Target: phosphopantetheine-binding protein from Halobacteria (possibly one domain of it), MSTTTESTVDEIVAERLGLAESAFDDETRFEEDVDAESLDLVELAEAVEATVGVHVPDEDLADLETVGEFKAYVAERA
Starting antibody Fv, heavy and light variable domains: VH: EVQLVESGGGLVQPGGSLRLSCAASGFTDKYGYESWVRQAPGKGPEWVANILLSSGSTHYVDSVKGRFTISRDNAKNSLYLQMNSLRAEDTAVYYCARIDLDESAFSYWGQGTLVTVSS VL: DIQMTQSPSSLSASVGDRVTVTCRASEFVRNFLNWYQQKPGKAPKVLIYAANTLQSGVPSRFSGSGSGTDFTLTISSLQPEDFATYYCQQSNYPPLTFGQGTKLEIK

In silico complex, binder last:
Amino acid sequence: MSTTTESTVDEIVAERLGLAESAFDDETRFEEDVDAESLDLVELAEAVEATVGVHVPDEDLADLETVGEFKAYVAERA
Amino acid sequence: EVQLVESGGGLVQPGGSLRLSCAASGFTDKYGYESWVRQAPGKGPEWVANILLSSGSTHYVDSVKGRFTISRDNAKNSLYLQMNSLRAEDTAVYYCARIDLDESAFSYWGQGTLVTVSS
Amino acid sequence: DIQMTQSPSSLSASVGDRVTVTCRASEFVRNFLNWYQQKPGKAPKVLIYAANTLQSGVPSRFSGSGSGTDFTLTISSLQPEDFATYYCQQSNYPPLTFGQGTKLEIK
């Protein structure tokens, strides 16, 4: 597990959602806190796969509520 | 008519404490974060602390960690800064400021409240 | 911490001049670079956010450019009300840091 992977995921989240990295943290909830929709999350998963090489199936993605959960999921499988 | 109004500044001796308040009105969204930004005489602004409006997570500049606590009362729509163990270098005008997520800039500022730490 | 260095620290110019202020970040900040104007006794006022997006109500003679680490604020035709101090500020990564300021004096 690498802090480089987690910082790469932070950059992807920031870029895809149009947010500064200062505007969220691991506790930030995609839907409730930054109003991300299902399509936004699918695009995040696609960007992560393209950049980091980790596939996030739609069924797993649906259970990832926070930025921290998404980062942990990706880091465990990188 | 978005408005931020600070209060609680004053003269205090080194080692003392002050509590700053910021009353917010006219804001309807739940996104973004509120901050304290200070400006010492003759210097540029310095971000001090923030609190995310959604999660309540807090962050601080290193020079104030352990001494300052930012908090928010959502029912009163008010932001606070508890300042303990004050030092001469904490002397500044303290602004309450707010960032909307989509702008990532301090678009809303209060008028400022002066804190003077002096013997 | 990301250090923001502005140049020049001060300058004098005449009404109608084109004025340029630069800002360099010590690390990559993407396009999350803001420009503020501050007049004596007042809070800072955002002019430009996201490097080049003009805040609502700000005159079009103000513009911003750059990305990454090198940024520029330009006033295309200086007006008397533009006498102020200008600050850049990065908002990409905490702590959110400001430049030391550029004081603009009108001749």

The structures and the effects on binding described here were all computed, and no experiment has tested them. Residues are numbered sequentially along each chain.

**Candidate 1: arginine in place of heavy Leu52**

Were the binder to take on arginine in place of heavy Leu52, in CDR-H2, the predicted result would be essentially no change in binding. The edit exchanged a greasy side chain for a long, positively charged one. Neither residue could be placed confidently against the target, so the contacts offered no explanation. The parent sequence was kept.

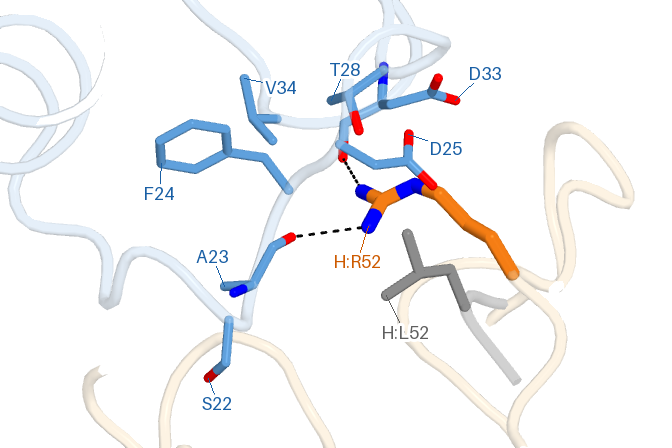
Arginine in place of heavy Leu52, with the old side chain in gray, the new one in orange and target residues including Ala23, Asp25 and Asp33 in blue. The close-ups each come from a single predicted structure, whose polar contacts are dashed; a bond that most other predictions lack is treated as absent in the text.

**Candidate 2: threonine in place of light Asn92**

Binding to the target was examined for the variant with threonine in place of light Asn92, in CDR-L3, and the predicted result was a loss relative to the parent sequence. Threonine is also polar but lacks the amide group of asparagine. No reliable contacts were modelled for either residue, so the cause stayed open. The edit was dropped.

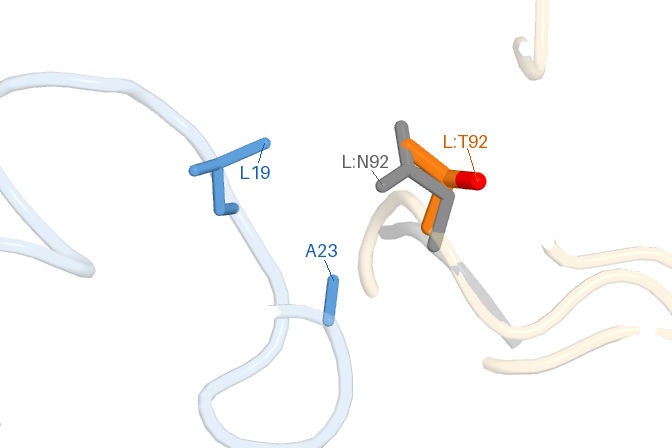
Threonine in place of light Asn92, with the old binder laid onto the new pose and target residues Leu19 and Ala23 drawn.

**Candidate 3: phenylalanine in place of heavy Tyr31**

With phenylalanine in place of heavy Tyr31, in CDR-H1, binding was expected to stay about level with the parent sequence. The edit removed a hydroxyl and kept the aromatic ring. Phe31 was modelled against target Asp33, whereas Tyr31 had no dependable placement. An acidic residue offers a plain aromatic ring little, which may be why the new contact brought no gain. The parent sequence stayed as it was.

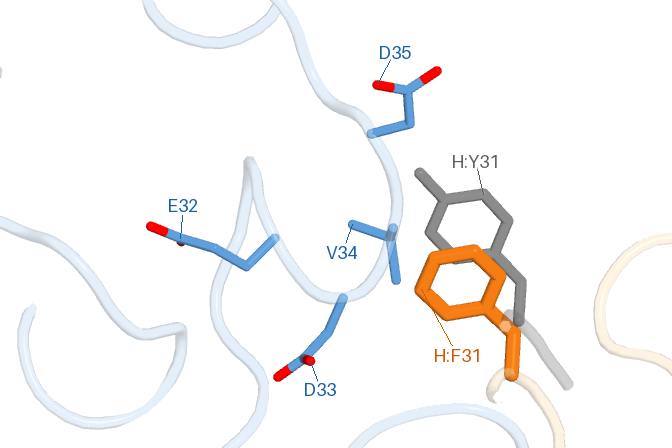
Phenylalanine in place of heavy Tyr31, near target residues Glu32, Asp33, Val34 and Asp35.

**Candidate 4: lysine in place of heavy Tyr31 and arginine in place of heavy Leu52**

The variant carrying lysine in place of heavy Tyr31 and arginine in place of heavy Leu52 was predicted to gain affinity. Neither original residue had a confident placement. In the new model, Lys31 formed a salt bridge with target Asp35, packed against it, and hydrogen-bonded to the backbone of Glu32. Arg52 packed on Asp33 and hydrogen-bonded to the backbone of Ala23 and Asp33. Two positive charges facing an acidic surface probably helped. Arginine alone had changed little, but lysine was not tried alone, so the gain belongs to the pair. Both edits were carried into the new parent sequence.

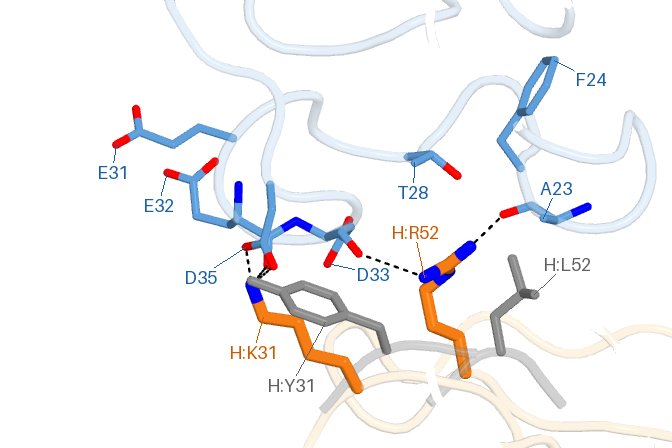
Lysine in place of heavy Tyr31 and arginine in place of heavy Leu52, with target residues including Ala23, Glu32, Asp33 and Asp35.

**Candidate 5: serine in place of light Arg30**

The likely effect of serine in place of light Arg30, in CDR-L1, was that binding would get weaker. In the parent sequence, Arg30 packed on target Ala14 and its side chain hydrogen-bonded to the backbone of Ala14 and Leu19. Serine had no confidently modelled contact. It is probably too short to replace arginine's reach. The edit was not kept.

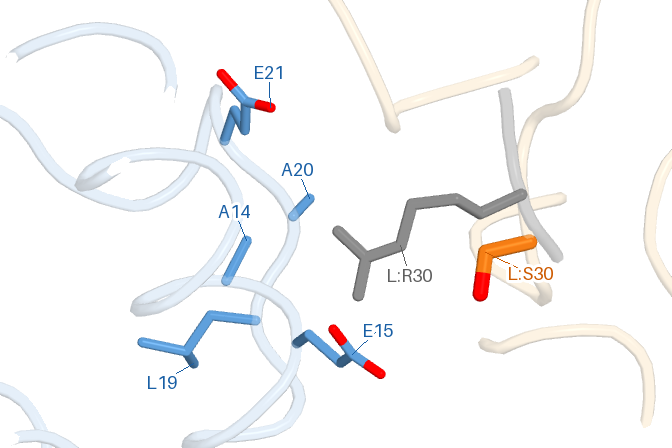
Serine in place of light Arg30, near target residues Ala14, Glu15 and Leu19.

**Candidate 6: glycine in place of light Arg30**

If glycine were engineered in place of light Arg30, the target was predicted to find the binder a looser partner. The same contacts with Ala14 and Leu19 were at stake, and none could be confidently modelled for Gly30. Glycine has no side chain with which to make them, which plausibly accounts for the loss. Arg30 was retained.

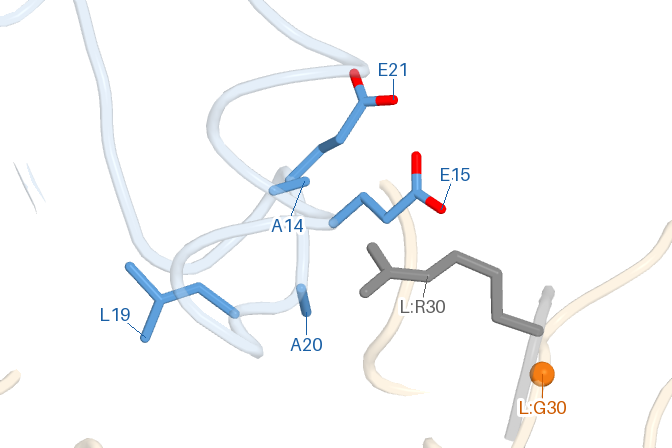
Glycine in place of light Arg30, near target residues Ala14, Glu15 and Leu19.

**Candidate 7: glutamate in place of light Phe32**

Were the binder to take on glutamate in place of light Phe32, also in CDR-L1, the predicted result would be a large loss of binding. Phe32 packed on target Leu19 and Ala20, two nonpolar loop residues. Glu32 had no reliable placement. A negative charge is poorly suited to a nonpolar patch, a likely reason for the drop. The parent sequence went forward unaltered.

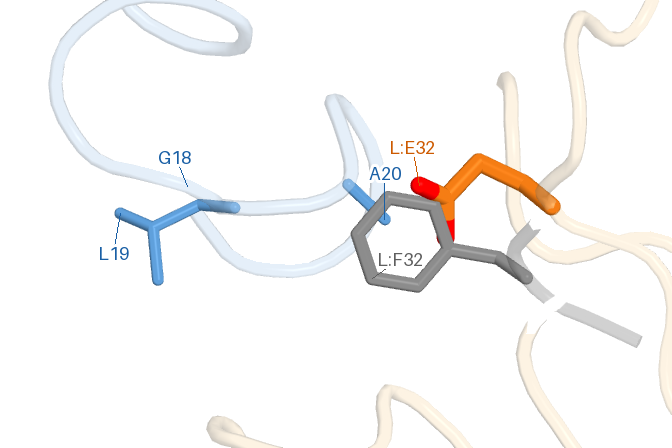
Glutamate in place of light Phe32, near target residues Gly18, Leu19 and Ala20.

**Candidate 8: asparagine in place of heavy Ser55 and leucine in place of light Phe32**

Binding was next examined for asparagine in place of heavy Ser55, in CDR-H2, together with leucine in place of light Phe32, and the predicted result was a large loss relative to the parent sequence. Ser55 had made only slight contact with target Arg29 and Asp33, while Phe32 packed on Leu19 and Ala20. Neither replacement had a confident placement. Leucine is nonpolar but lacks the aromatic ring, which may have mattered; the two edits' effects cannot be separated. Both were dropped.

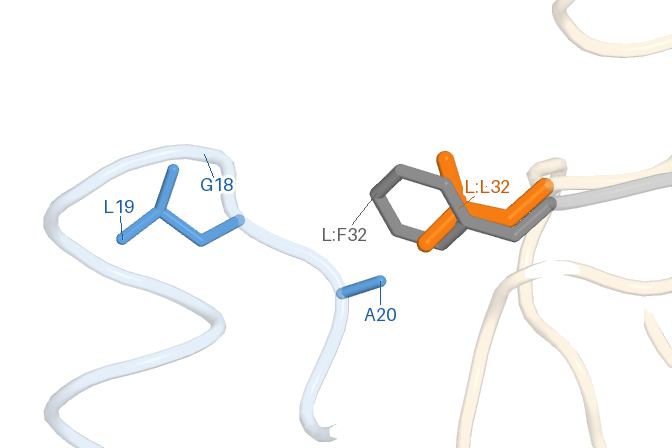
Leucine in place of light Phe32, laid onto the earlier design's pose, with target residues Gly18, Leu19 and Ala20.

**Candidate 9: lysine in place of heavy Arg52**

With lysine in place of heavy Arg52, binding was expected to decrease relative to the parent sequence. Arg52 packed on target Asp33 and hydrogen-bonded to the backbone of Ala23 and Asp33; no dependable contact was modelled for Lys52. Lysine keeps the positive charge but has fewer hydrogen-bonding groups, so charge alone was probably not enough here. Arg52 stayed.

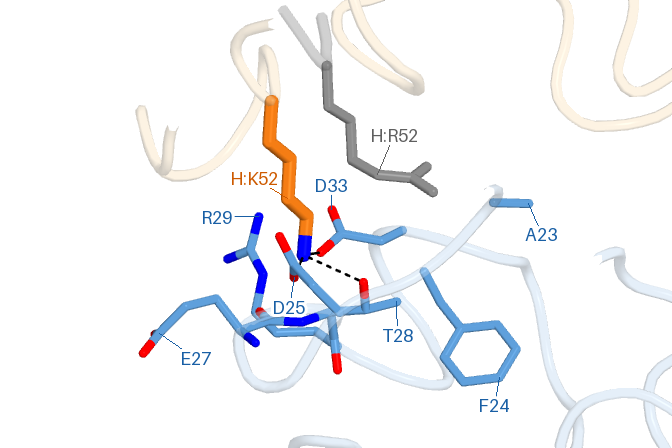
Lysine in place of heavy Arg52, with target residues including Ala23, Asp25, Glu27 and Asp33.

**Candidate 10: glycine in place of heavy Ser55**

The variant with glycine in place of heavy Ser55 was predicted to gain affinity. The residue itself contributed little either way: Ser55 grazed target Arg29 and Asp33, and Gly55 grazed Glu27. Its neighbors changed more. Tyr33 gained a hydrogen bond to Asp25, and Arg52 gained a salt bridge with Asp25 and a hydrogen bond to the backbone of Glu27. In exchange, Lys31 lost its packing on Asp35 and its bond to the backbone of Glu32, and Arg52 its bond to the backbone of Ala23. The smaller residue may have allowed this rearrangement. Gly55 joined the parent sequence.

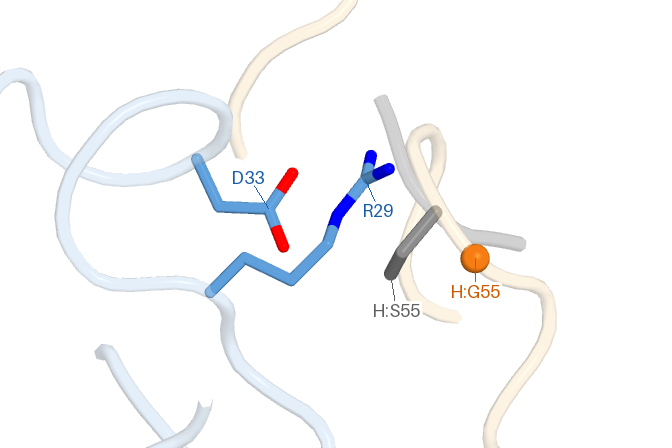
Glycine in place of heavy Ser55, near target residues Arg29 and Asp33.

**Candidate 11: isoleucine in place of heavy Arg52**

The likely effect of isoleucine in place of heavy Arg52 was that binding would get weaker. Arg52 now formed salt bridges with target Asp25, Glu27 and Asp33, packed on Glu27 and hydrogen-bonded to its backbone. Ile52 only grazed Ala23, Phe24 and Thr28, and Tyr33 lost its hydrogen bond to Asp25. An uncharged side chain cannot form those salt bridges, which probably explains the loss. The edit was rejected.

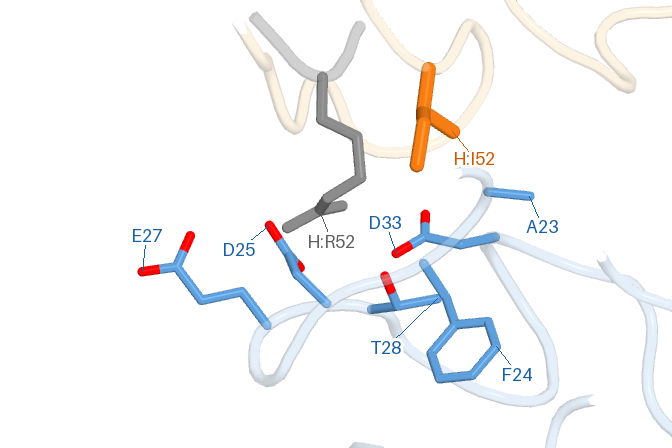
Isoleucine in place of heavy Arg52, with target residues including Asp25, Glu27, Thr28 and Asp33.

**Candidate 12: histidine in place of heavy Ser57**

If histidine were engineered in place of heavy Ser57, in CDR-H2, the target was predicted to find the binder a looser partner. Ser57 hydrogen-bonded to target Asp25 and packed on Glu27. His57 packed on both but no longer made the hydrogen bond. Losing that polar contact may have outweighed the added bulk. Ser57 was kept.

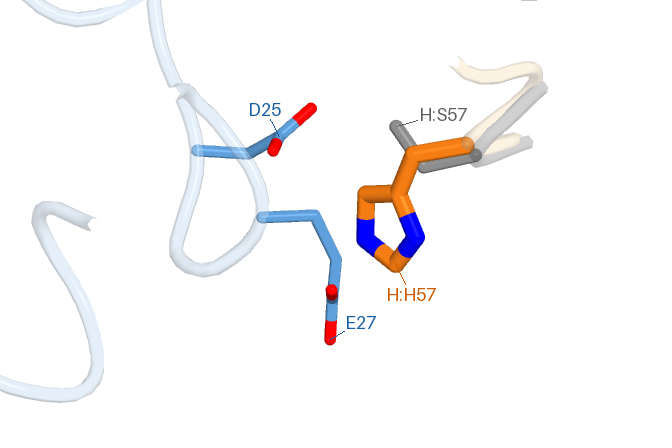
Histidine in place of heavy Ser57, near target residues Asp25 and Glu27.

**Candidate 13: alanine in place of heavy Tyr33 and leucine in place of light Asn92**

Were the binder to take on alanine in place of heavy Tyr33, in CDR-H1, and leucine in place of light Asn92, the predicted result would be a large loss of binding. Tyr33 packed on target Ala23 and hydrogen-bonded to Asp25; Ala33 kept no steady contact. Leu92 retained the backbone-to-backbone hydrogen bonds with Glu21 and Ser22 and added packing on Ala20. Arg52 also lost its salt bridge with Asp33. The missing tyrosine contacts are a plausible cause, but the edits were not tested separately. Neither was adopted.

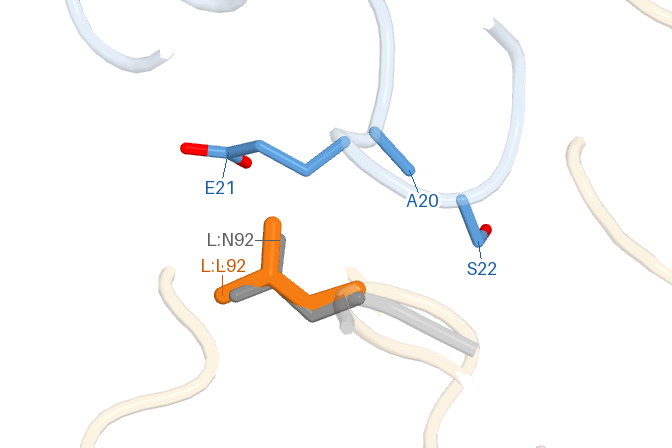
Leucine in place of light Asn92, near target residues Ala20, Glu21 and Ser22.

**Candidate 14: leucine in place of light Pro94**

Binding was examined for the variant with leucine in place of light Pro94, in CDR-L3, and the predicted result was a large gain over the parent sequence. Both residues packed on target Ser22, so the local contact does not explain the size of the effect. Elsewhere, Lys31 regained packing on Asp35, Tyr33 exchanged its bond to Asp25 for one to the backbone of Ala23, and Arg52 gained a hydrogen bond to Thr28 while losing its contacts with Glu27. Leu94 was carried forward.

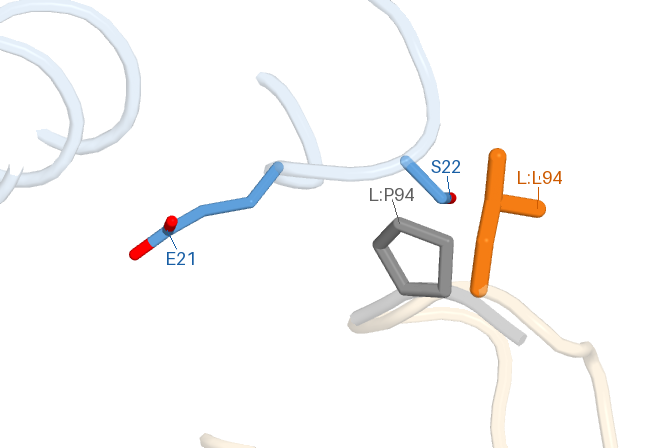
Leucine in place of light Pro94, near target residues Glu21 and Ser22.

**Candidate 15: methionine in place of heavy Arg52 and histidine in place of light Asn92**

With methionine in place of heavy Arg52 and histidine in place of light Asn92, binding was expected to decrease greatly relative to the parent sequence. Arg52's salt bridges with target Asp25 and Asp33 disappeared, and Met52 packed on Glu21 instead. Asn92 had bonded to Glu21 and Ser22; His92 made a backbone-to-backbone bond with Ala20. The whole pose shifted, and heavy Leu101 lost its packing on Leu19. Loss of arginine's charge probably contributed, but the pair cannot be disentangled. Both edits were discarded.

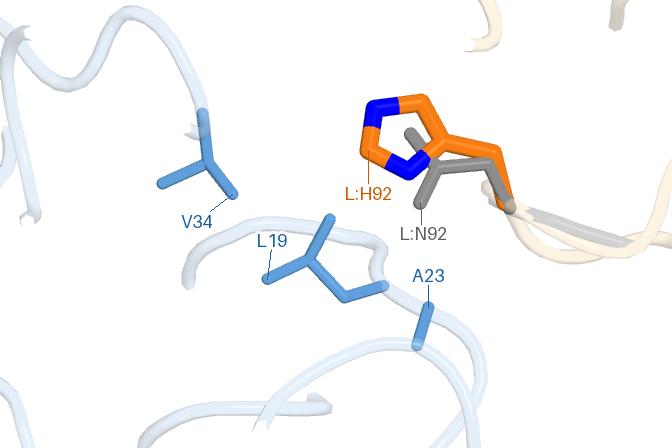
Histidine in place of light Asn92, with the old binder laid onto the new pose and target residues Leu19, Ala23 and Val34 drawn.

**Candidate 16: asparagine in place of heavy Ser57 and methionine in place of light Arg30**

The variant with asparagine in place of heavy Ser57 and methionine in place of light Arg30 was predicted to lose much of its affinity. Asn57 kept the hydrogen bond to target Asp25 but not the one to Glu27. Arg30 had packed on Ala14, formed a salt bridge with Glu15 and bonded to the backbone of Leu19; Met30 held no steady contact. Uncharged methionine cannot replace the salt bridge, a likely part of the loss, though the edits' shares are unknown. The parent sequence was retained.

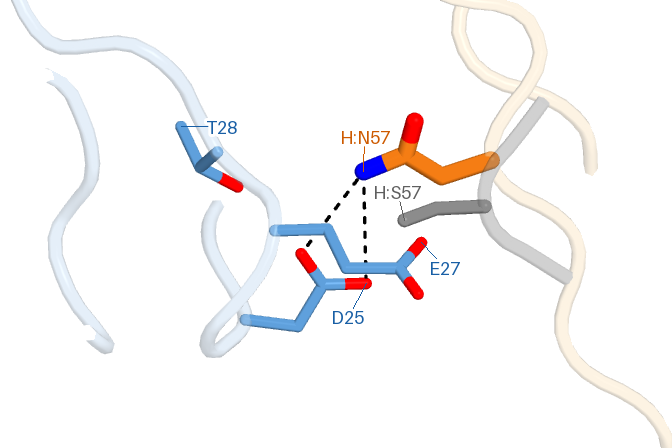
Asparagine in place of heavy Ser57, near target residues Asp25, Glu27 and Thr28.

**Candidate 17: glutamate in place of heavy Asp102**

The likely effect of glutamate in place of heavy Asp102, in CDR-H3, was that binding would get neither clearly stronger nor weaker. Both residues are acidic, and neither touched the target steadily. Nearby Leu101 lost its packing on target Leu19, without an appreciable predicted cost. The edit was not carried forward.

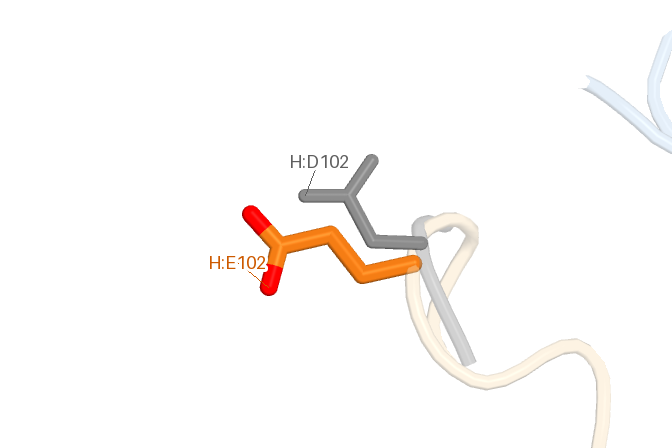
Glutamate in place of heavy Asp102, with no target residue close enough to be drawn.

**Candidate 18: glutamate in place of heavy Asp100**

If glutamate were engineered in place of heavy Asp100, also in CDR-H3, the target was predicted to find the binder a practically unchanged partner. The edit lengthened an acidic side chain that had no steady target contact before or after, which fits the flat outcome. Asp100 remained.

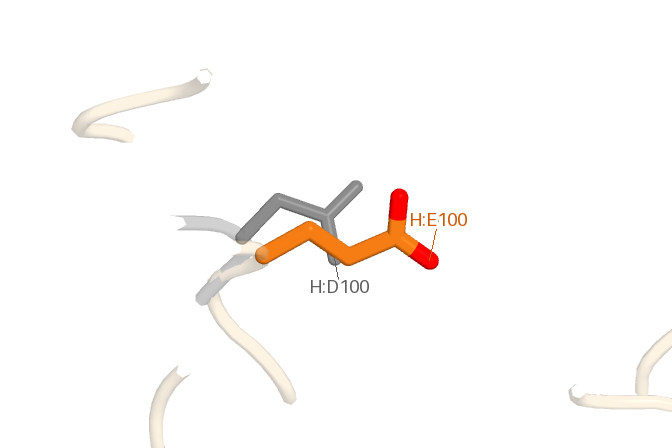
Glutamate in place of heavy Asp100, with no target residue close enough to be drawn.

**The best design and what the target favors**

The best design overall was the parent sequence left by candidate 14, with heavy Lys31, Arg52 and Gly55 and light Leu94. It was predicted to bind far better than the starting antibody, through a confidently modelled interface.

Best design, heavy and light variable domains: VH: EVQLVESGGGLVQPGGSLRLSCAASGFTDKKGYESWVRQAPGKGPEWVANIRLSGGSTHYVDSVKGRFTISRDNAKNSLYLQMNSLRAEDTAVYYCARIDLDESAFSYWGQGTLVTVSS VL: DIQMTQSPSSLSASVGDRVTVTCRASEFVRNFLNWYQQKPGKAPKVLIYAANTLQSGVPSRFSGSGSGTDFTLTISSLQPEDFATYYCQQSNYLPLTFGQGTKLEIK

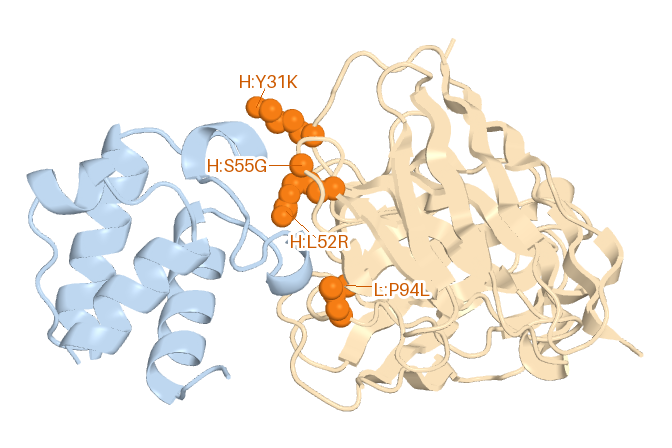
The whole complex of the best design, with the target in pale blue, the binder in pale orange and the side chains that differ from the start as orange spheres.

The predictions favor a binder that meets this target's acidic surface with well-placed positive charge. Heavy position 52 calls for arginine once Lys31 is present: lysine and isoleucine each weakened predicted binding, and methionine did so alongside another edit. Lysine at heavy 31 suits Asp35, though its benefit was seen only together with Arg52. Light position 30 also favors arginine, which reaches Ala14, Glu15 and Leu19; serine and glycine were both worse, as was methionine in a pair.

Light position 32 favors an aromatic side chain against Leu19 and Ala20. Acidic glutamate should be avoided there, and leucine looks doubtful, having failed in a pair. Heavy 57 favors small, polar serine near Asp25 and Glu27, and heavy 55 favors glycine. Tyrosine at heavy 33 appears valuable, but its removal was tested only with a second edit. Asparagine at light 92 is the safest choice: threonine weakened predicted binding, while leucine and histidine were tried only in losing pairs. Leucine at light 94 was strongly favored for reasons the contacts leave unclear. Heavy 100 and 102 tolerated a longer acidic side chain and offered no predicted gain from it.